The target is a bacterial SEL1-like repeat protein, or possibly one domain of it. The site is a mostly helical surface, where exposed hydrophobic side chains lie among charged and polar ones.

Target sequence: MRTSIVVISCVLLSANAALAQDCKDGLAAYATEDYPKAVTIFQPLAAKGDDCAQYQLGEMYMQGKGVPQDKARALELFKKAAAQGNQKAKLMAGFLERK

The binder is a nanobody, which starts as: QVKLEESGGGLVQAGRSLRLSCAASEHNFGSYHAGWFRQAPGKERESVAVIMSSGGLTSYADSVKGRFTISRDNAKKTLYLQMNSLKPEDTAVYYCAALDQLGSYDVSWGQGTQVTVSS

Here is the predicted structure of the unmutated complex.
Amino acid sequence: MRTSIVVISCVLLSANAALAQDCKDGLAAYATEDYPKAVTIFQPLAAKGDDCAQYQLGEMYMQGKGVPQDKARALELFKKAAAQGNQKAKLMAGFLERK
Amino acid sequence: QVKLEESGGGLVQAGRSLRLSCAASEHNFGSYHAGWFRQAPGKERESVAVIMSSGGLTSYADSVKGRFTISRDNAKKTLYLQMNSLKPEDTAVYYCAALDQLGSYDVSWGQGTQVTVSS
Repeated sequence: MRTSIVVISCVLLSANAALAQDCKDGLAAYATEDYPKAVTIFQPLAAKGDDCAQYQLGEMYMQGKGVPQDKARALELFKKAAAQGNQKAKLMAGFLERK
Repeated sequence: QVKLEESGGGLVQAGRSLRLSCAASEHNFGSYHAGWFRQAPGKERESVAVIMSSGGLTSYADSVKGRFTISRDNAKKTLYLQMNSLKPEDTAVYYCAALDQLGSYDVSWGQGTQVTVSS
């Protein structure tokens, strides 16, 4: 008889899905120009290493949307996303390093 | 996936001007960051100029500042590079690139157009 530890883990992940936001949720807020909400969603995701959120939060710092403009902070975020293979972030890091 | 097609390259004398165009396939081109890159023989591809999707912020390589101007016409889905006071060291294949900030992770590249500047 298999105890469903794996099933319990899947159920626990499913039960927590309603509380979790992902990069798509932040992009939806961004698309409606709700920049404070987009930042609130992207910040914790970026801190956890989500490369999509790192890229998007980097864009927001670069443009000063929802946060004061900060090109140094944007560059840090783009480099973290680029290190994970995010090619848009690699391009944007190159852009900011050249000025 | 956006398709990009460069035009306007050719042979030109030093001190003259060329204007490159890049036609984009997507009607939402305005949401893209866009840029011109170049690759000379035996060299790595380098950024020449970039223009942001919003606000029209631009960035230029030091070697082209004051001579080259990047611009875009979102209604025509077209990116431009005005290249004035051309020098032999500007000889390269020029590539258009587009980055969809809100879409996929992909960067789209054109096929390139040759610019040759004779002394």

Residues are numbered sequentially along each chain, without an antibody numbering scheme. Every structure here is computed, and each statement about binding rests on a prediction, not a measurement.

At the outset, the nanobody's CDR2 loop covers the target's Met62, Met92 and Phe95, while CDR3 runs past target residues Tyr30, Lys88 and Leu91. Each mutant is compared with the parent sequence, meaning the best design so far.

What happens with phenylalanine in place of the nanobody's Met52 and isoleucine in place of its Leu102? Computed binding stays about level, and the parent sequence is kept. Met52, in CDR2, rests on the target's Met62, Met92 and Phe95, and Leu102, in CDR3, lies against target Tyr30. Both replacements are still hydrophobic, which may explain the tolerance, but the mutant's placement is too uncertain to describe its contacts.

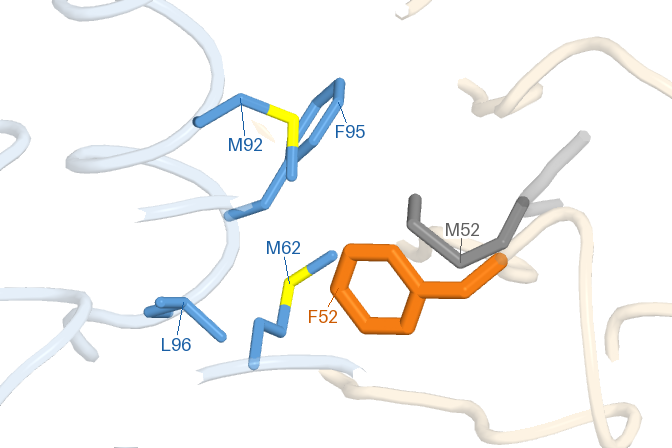
Phenylalanine in place of Met52 near target Met62, Met92 and Phe95, with the old side chain gray, the new one orange and target residues blue. Dashes in these pictures mark polar contacts in a single prediction; the discussion ignores those that don't recur across predictions.

How about methionine in place of His33, in CDR1? The modelled interaction gets weaker. The histidine hydrogen-bonds to the target's Glu59 and sits against both that residue and Met92. The mutant has no reliable pose, but methionine cannot offer a carboxylate the same hydrogen bond, which is a likely reason for the drop.

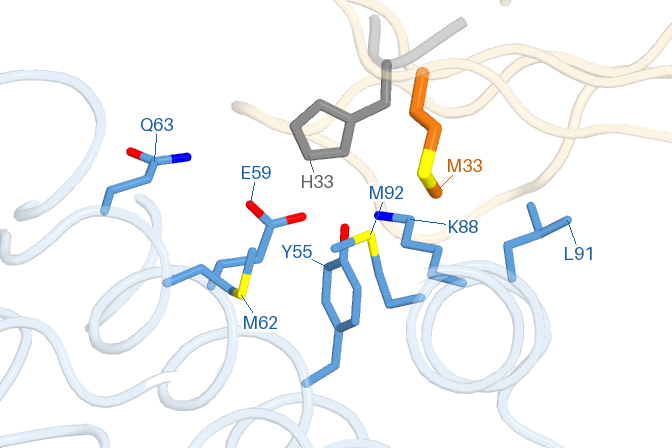
Methionine in place of His33, with target Glu59, Met92 and their neighbors.

What does the nanobody do with valine in place of Ser54 and proline in place of Asp106? Its computed binding goes down. Ser54, in CDR2, hydrogen-bonds to the target's Gln63, while Asp106, in CDR3, has no lasting contact. Valine removes a hydroxyl and proline restricts the backbone. Either could be responsible, and the model cannot place this mutant with confidence.

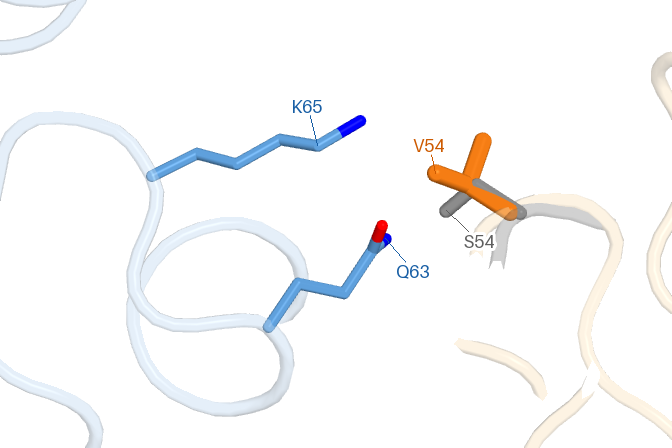
Valine in place of Ser54, laid onto the parent's pose near target Gln63 and Lys65.

What follows from glutamine in place of Leu99, in CDR3? The result is a weaker modelled interaction. The leucine leans on the target's Lys88 and Leu91. Lysine has a long hydrocarbon stem beneath its charge, so the two can form a greasy surface that probably suits a polar amide poorly. That is an inference, since the mutant's pose is unresolved.

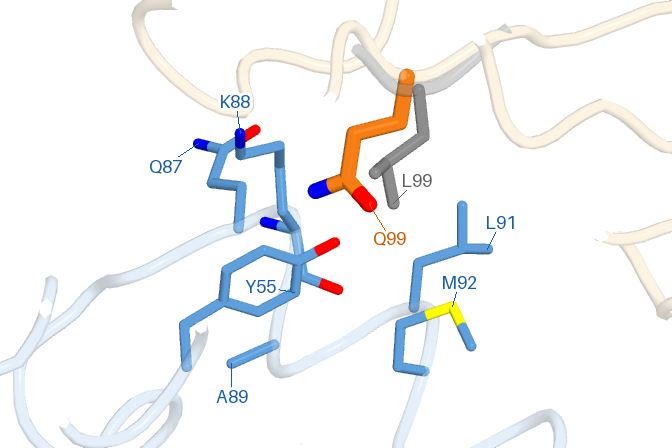
Glutamine in place of Leu99, laid onto the parent's pose near target Lys88, Leu91 and Met92.

Does anything change with glutamate in place of Leu102 and isoleucine in place of Val107, both in CDR3? Computed binding hardly moves, so neither mutation is kept. Glutamate gives up the leucine's contact with target Tyr30 and only grazes Leu27 and Lys88. Isoleucine keeps the valine's contacts with target Gln87 and Leu91 and adds Lys88. The nanobody's Gln101 also loses its hydrogen bond to Tyr30 and its packing against Tyr55 and Glu59. The contacts do not make clear why these losses cost so little.

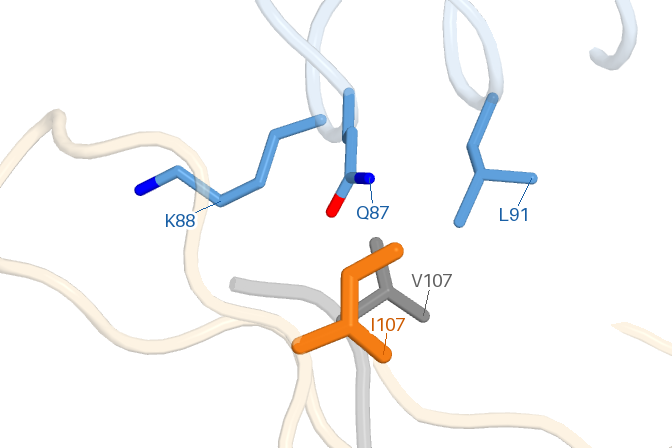
Isoleucine in place of Val107, beside target Gln87, Lys88 and Leu91.

And asparagine in place of the nanobody's Asp106? The modelled interaction is essentially unchanged, and the parent sequence stays. The aspartate has no steady partner on the target, and asparagine keeps its shape while removing its charge. That charge seems to matter little here, although the mutant's position on the target is uncertain.

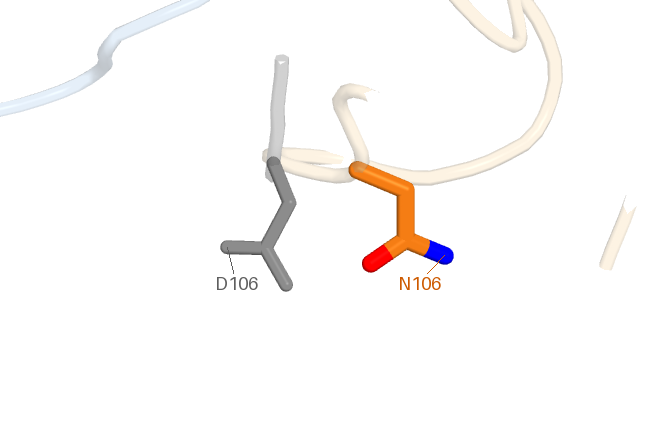
Asparagine in place of Asp106, with no target residue close enough to be drawn.

What about proline in place of Ser59, in CDR2? Computed binding goes down. The serine lies against the ring of the target's Phe95. Proline lacks a backbone NH and allows only a narrow range of backbone angles, so it may distort this stretch of the nanobody. There is no dependable pose to confirm that.

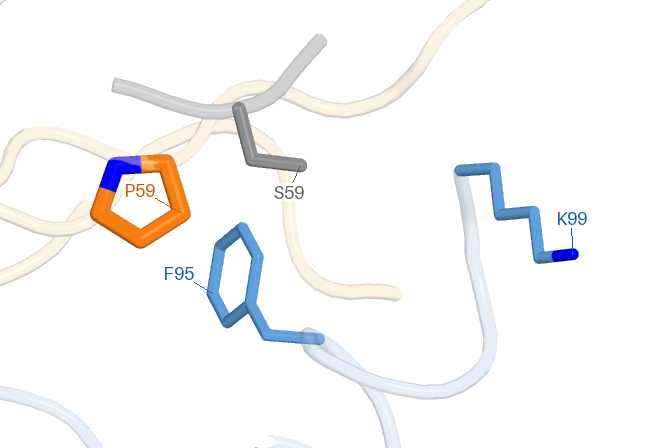
Proline in place of Ser59, near target Phe95 and Lys99.

How does the nanobody fare with aspartate in place of Leu57, also in CDR2? The modelled interaction gets much stronger, and this mutant becomes the parent sequence. The leucine has no consistent contact with the target. Aspartate forms salt bridges with the target's Lys71 and Lys99 and tucks against Phe95, so an idle hydrophobic side chain gives way to one that complements the nearby positive charge.

This seems to outweigh some losses elsewhere. The nanobody's Ser54 loses its hydrogen bond to target Gln63, and its Gln101 gives up both the bond to Tyr30 and the packing against Tyr55.

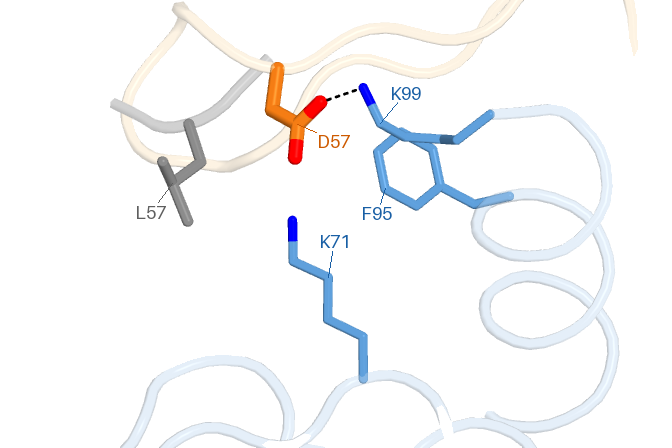
Aspartate in place of Leu57, with target Lys71, Phe95 and Lys99.

With Asp57 carried forward, what comes of asparagine in place of Met52? Computed binding falls sharply. The methionine covers the hydrophobic patch made by the target's Met62, Met92 and Phe95. No trustworthy pose emerges, but a short, polar side chain would probably leave that patch poorly covered. This fits the earlier tolerance of phenylalanine here.

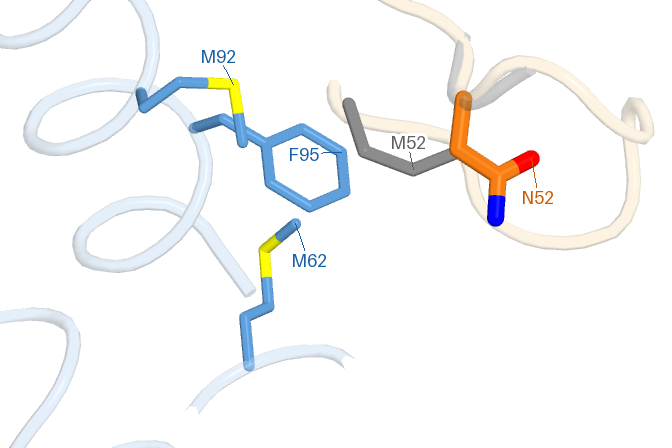
Asparagine in place of Met52, laid onto the parent's pose by target Met62, Met92 and Phe95.

What if CDR3 has arginine in place of Gln101 and glutamine in place of Val107? The modelled interaction gets far weaker. In this parent, Gln101 rests on target Glu59 and hydrogen-bonds to Gln63, with a backbone hydrogen bond to Gln56. Val107 sits against target Gln87, Lys88 and Leu91. Arginine may be too bulky and glutamine too polar, but the mutant cannot be placed reliably and the two effects cannot be separated.

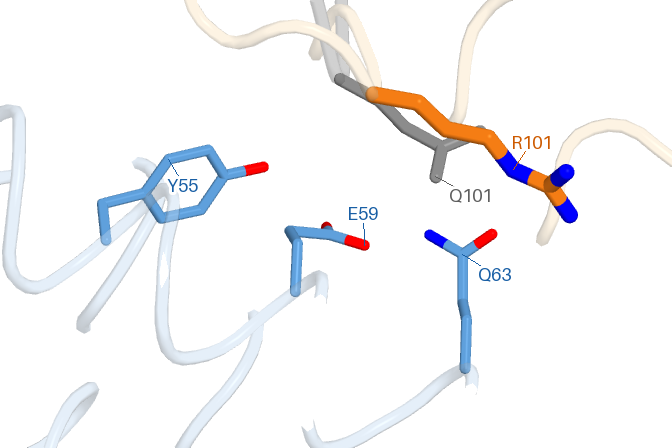
Arginine in place of Gln101, near target Tyr55, Glu59 and Gln63.

Where do tyrosine in place of Asp57 and leucine in place of Gly103 leave the nanobody? Computed binding goes down steeply. Tyrosine cannot make the aspartate's salt bridges to target Lys71 and Lys99. Gly103, in CDR3, only brushes the target's Leu27, Gln56 and Lys88, but adding a side chain could crowd the loop or restrict its turn. Both explanations are plausible, and the pose is too doubtful to choose between them.

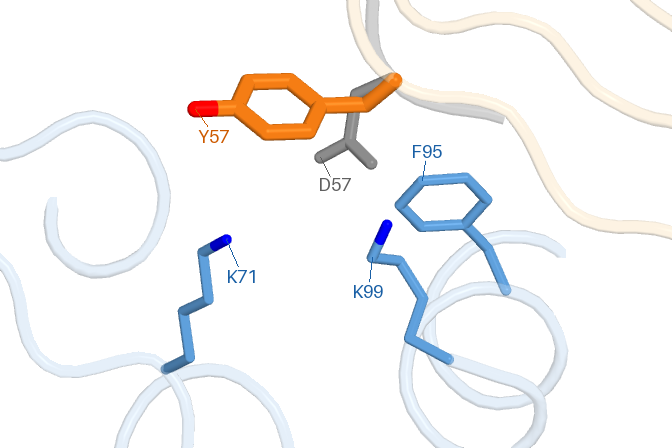
Tyrosine in place of Asp57, laid onto the parent's pose near target Lys71, Phe95 and Lys99.

Does glutamate in place of Asp100, in CDR3, make a difference? The modelled interaction stays much the same, and the mutation is not kept. Both residues hydrogen-bond to target Lys88 through their backbone, which a longer side chain need not disturb. The nanobody's Asp57 loses its salt bridge to target Lys71, suggesting that this particular pairing is dispensable.

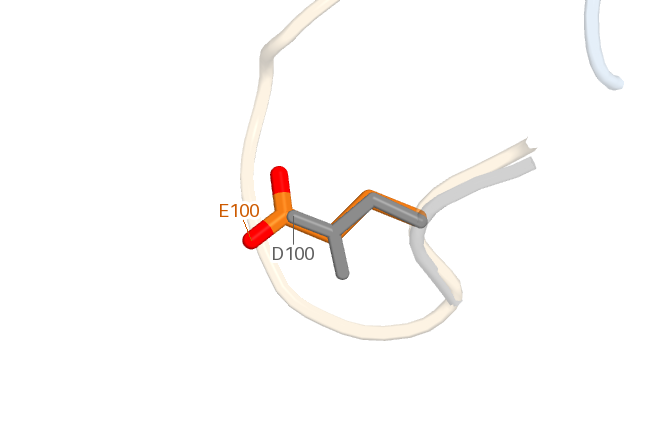
Glutamate in place of Asp100, with no target residue near enough to show.

What is the effect of phenylalanine in place of the nanobody's Leu99 and tryptophan in place of its Leu102? Computed binding goes up, and both mutations enter the parent sequence. Phenylalanine keeps the leucine's contacts with target Lys88, Leu91 and Met92 and also reaches Tyr55. Tryptophan stays on target Tyr30 and extends to Glu59. The broader rings plausibly cover more of the helical surface, though neither can be credited alone. The gain comes even as the nanobody's Asp57 lets go of target Lys71.

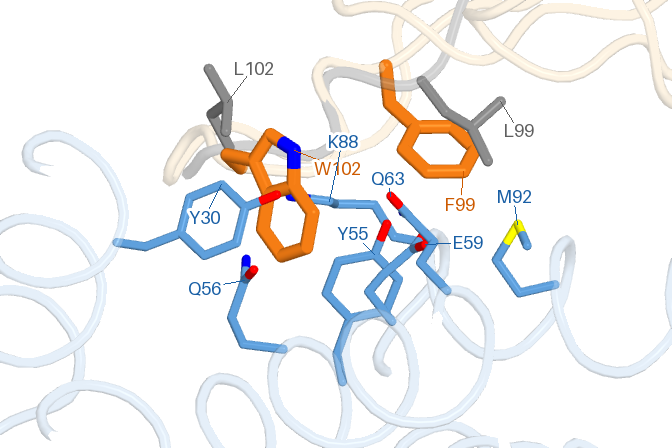
Phenylalanine in place of Leu99 and tryptophan in place of Leu102, among target Tyr30, Tyr55, Glu59, Lys88 and Met92.

How does this parent respond to glutamate in place of Phe99 and methionine in place of Gln101? Its modelled interaction gets much weaker. Glutamate puts a charge where the ring meets target Tyr55, Lys88, Leu91 and Met92, and methionine cannot reproduce the glutamine's hydrogen bond to target Gln63. The mutant has no clear pose. The earlier drop with glutamine at nanobody position 99 makes the glutamate a suspect, but both mutations may contribute.

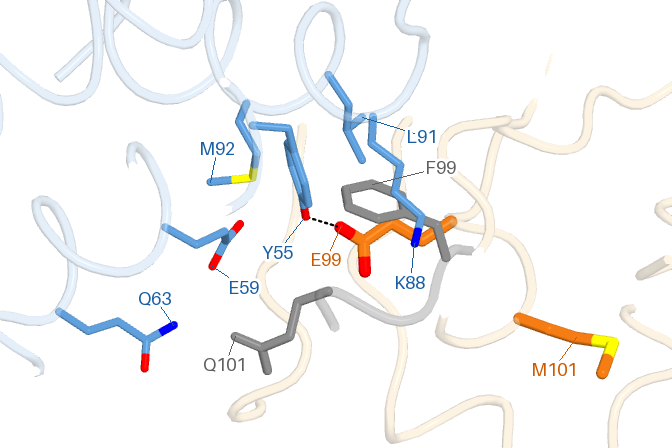
Glutamate in place of Phe99 and methionine in place of Gln101, near target Tyr55, Glu59, Gln63, Lys88, Leu91 and Met92.

What about valine in place of Trp102 and tyrosine in place of Asp106? Computed binding goes down. Valine still touches target Tyr30 but no longer reaches Glu59. Asp106 lies against target Gln87 in this parent, whereas tyrosine merely skims Lys88. The nanobody's Phe99 also leaves target Tyr55, and a backbone hydrogen bond to Lys88 passes from its Gly103 to its Ser104. Thinner packing along CDR3 is a reasonable explanation.

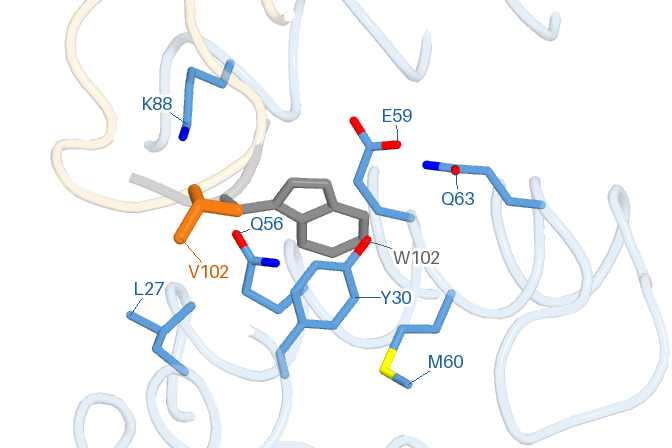
Valine in place of Trp102, with target Tyr30, Gln56, Glu59 and Met60.

And valine in place of Asp106, together with leucine in place of Val107? The modelled interaction weakens greatly. The aspartate touches target Gln87, and the original valine nestles against Gln87, Lys88 and Leu91. With no credible pose for the mutant, the contacts do not explain the drop. Isoleucine was tolerated at 107 in an earlier mutant, so extra size alone is an unconvincing reason.

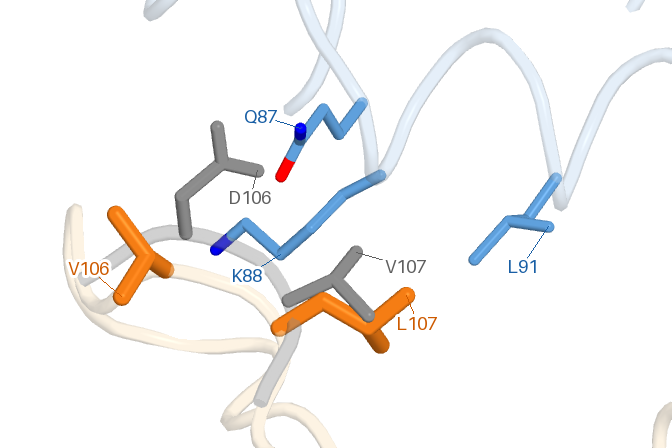
Valine in place of Asp106 and leucine in place of Val107, near target Gln87, Lys88 and Leu91.

What do leucine in place of Met52 and proline in place of Gln101 bring? The modelled interaction gets stronger, and the pair is carried forward. In this parent, the methionine touches target Met92 and Phe95, and leucine reaches Met62 as well. Proline gives up the glutamine's hydrogen bond to target Gln63, but keeps the backbone bond to Gln56 and settles against Glu59.

Elsewhere, the nanobody's Ser59 gains contact with target Lys99, while its Phe99 leaves Tyr55 and its Asp106 leaves Gln87. Fuller coverage of the hydrophobic patch or a stiffer CDR3 could account for the gain, and neither mutation is tested alone.

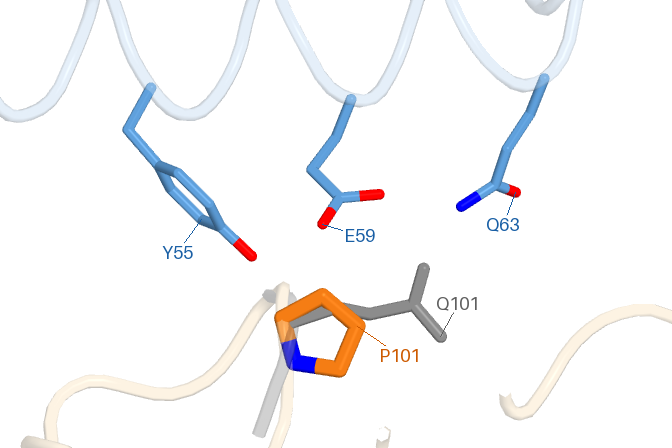
Proline in place of Gln101, beside target Tyr55, Glu59 and Gln63.

What happens with leucine in place of Pro101 and lysine in place of Asp106? Computed binding drops a long way. Locally, little changes: leucine keeps the proline's contacts with target Gln56 and Glu59, and lysine, like aspartate, only grazes Gln87 and Lys88.

The differences lie nearby. The nanobody's Trp102 loses its hydrogen bond to target Tyr30 and its packing against Gln56 and Glu59, picking up Ala31 instead. Its Ser104 gains a backbone bond to target Lys88, and its Tyr105 meets Cys52. Proline may help hold the tryptophan in position, although the charge reversal at 106 could also shift the loop.

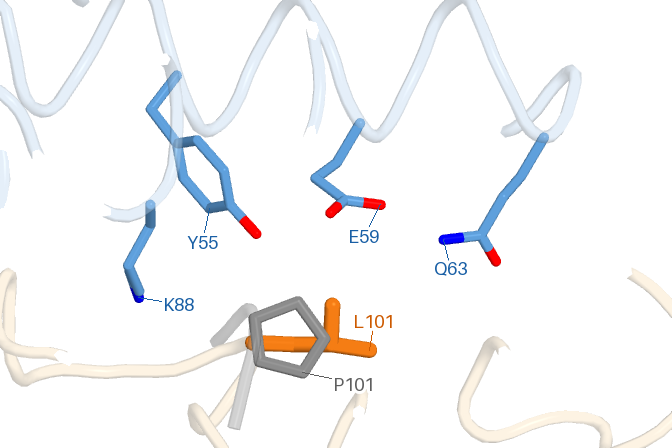
Leucine in place of Pro101, near target Tyr55, Glu59, Gln63 and Lys88.

The best design overall therefore carries Leu52, Asp57, Phe99, Pro101 and Trp102. Its computed binding is far stronger than that of the starting nanobody, and its interface is predicted with confidence.

Final sequence: QVKLEESGGGLVQAGRSLRLSCAASEHNFGSYHAGWFRQAPGKERESVAVILSSGGDTSYADSVKGRFTISRDNAKKTLYLQMNSLKPEDTAVYYCAAFDPWGSYDVSWGQGTQVTVSS

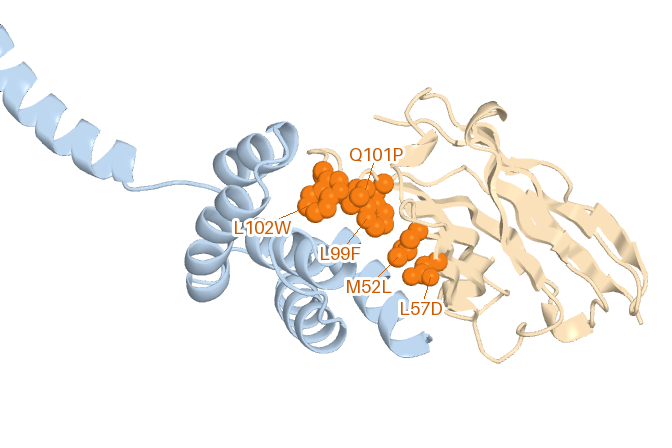
The final complex, with the target pale blue, the nanobody pale orange and the side chains that differ from the start as orange spheres.

So what does this target want from a binder? The predictions favor hydrophobic cover for its Met62, Leu91, Met92 and Phe95. The nanobody supplies this with Leu52 and Phe99, supported by Phe37, Val50 and Val107. They also favor histidine at nanobody position 33, hydrogen-bonded to target Glu59, and aspartate at 57, near the target's lysines. That aspartate gives the clearest gain from a single mutation, though its salt bridges do not persist in the final model, where it rests on Phe95.

In CDR3, the favored combination has proline at 101 and tryptophan at 102, whose ring spreads across target Tyr30, Gln56, Glu59 and Met60. The loop's backbone matters too, with Asp100, Gly103 and Tyr105 hydrogen-bonding to target Lys88.

The predictions argue against polar side chains at nanobody positions 52 and 99, methionine at 33 and proline at 59. With less certainty, because these mutations come in pairs, they also discourage long side chains replacing the one at 101, a bulky residue at 103 and a small one in place of Trp102.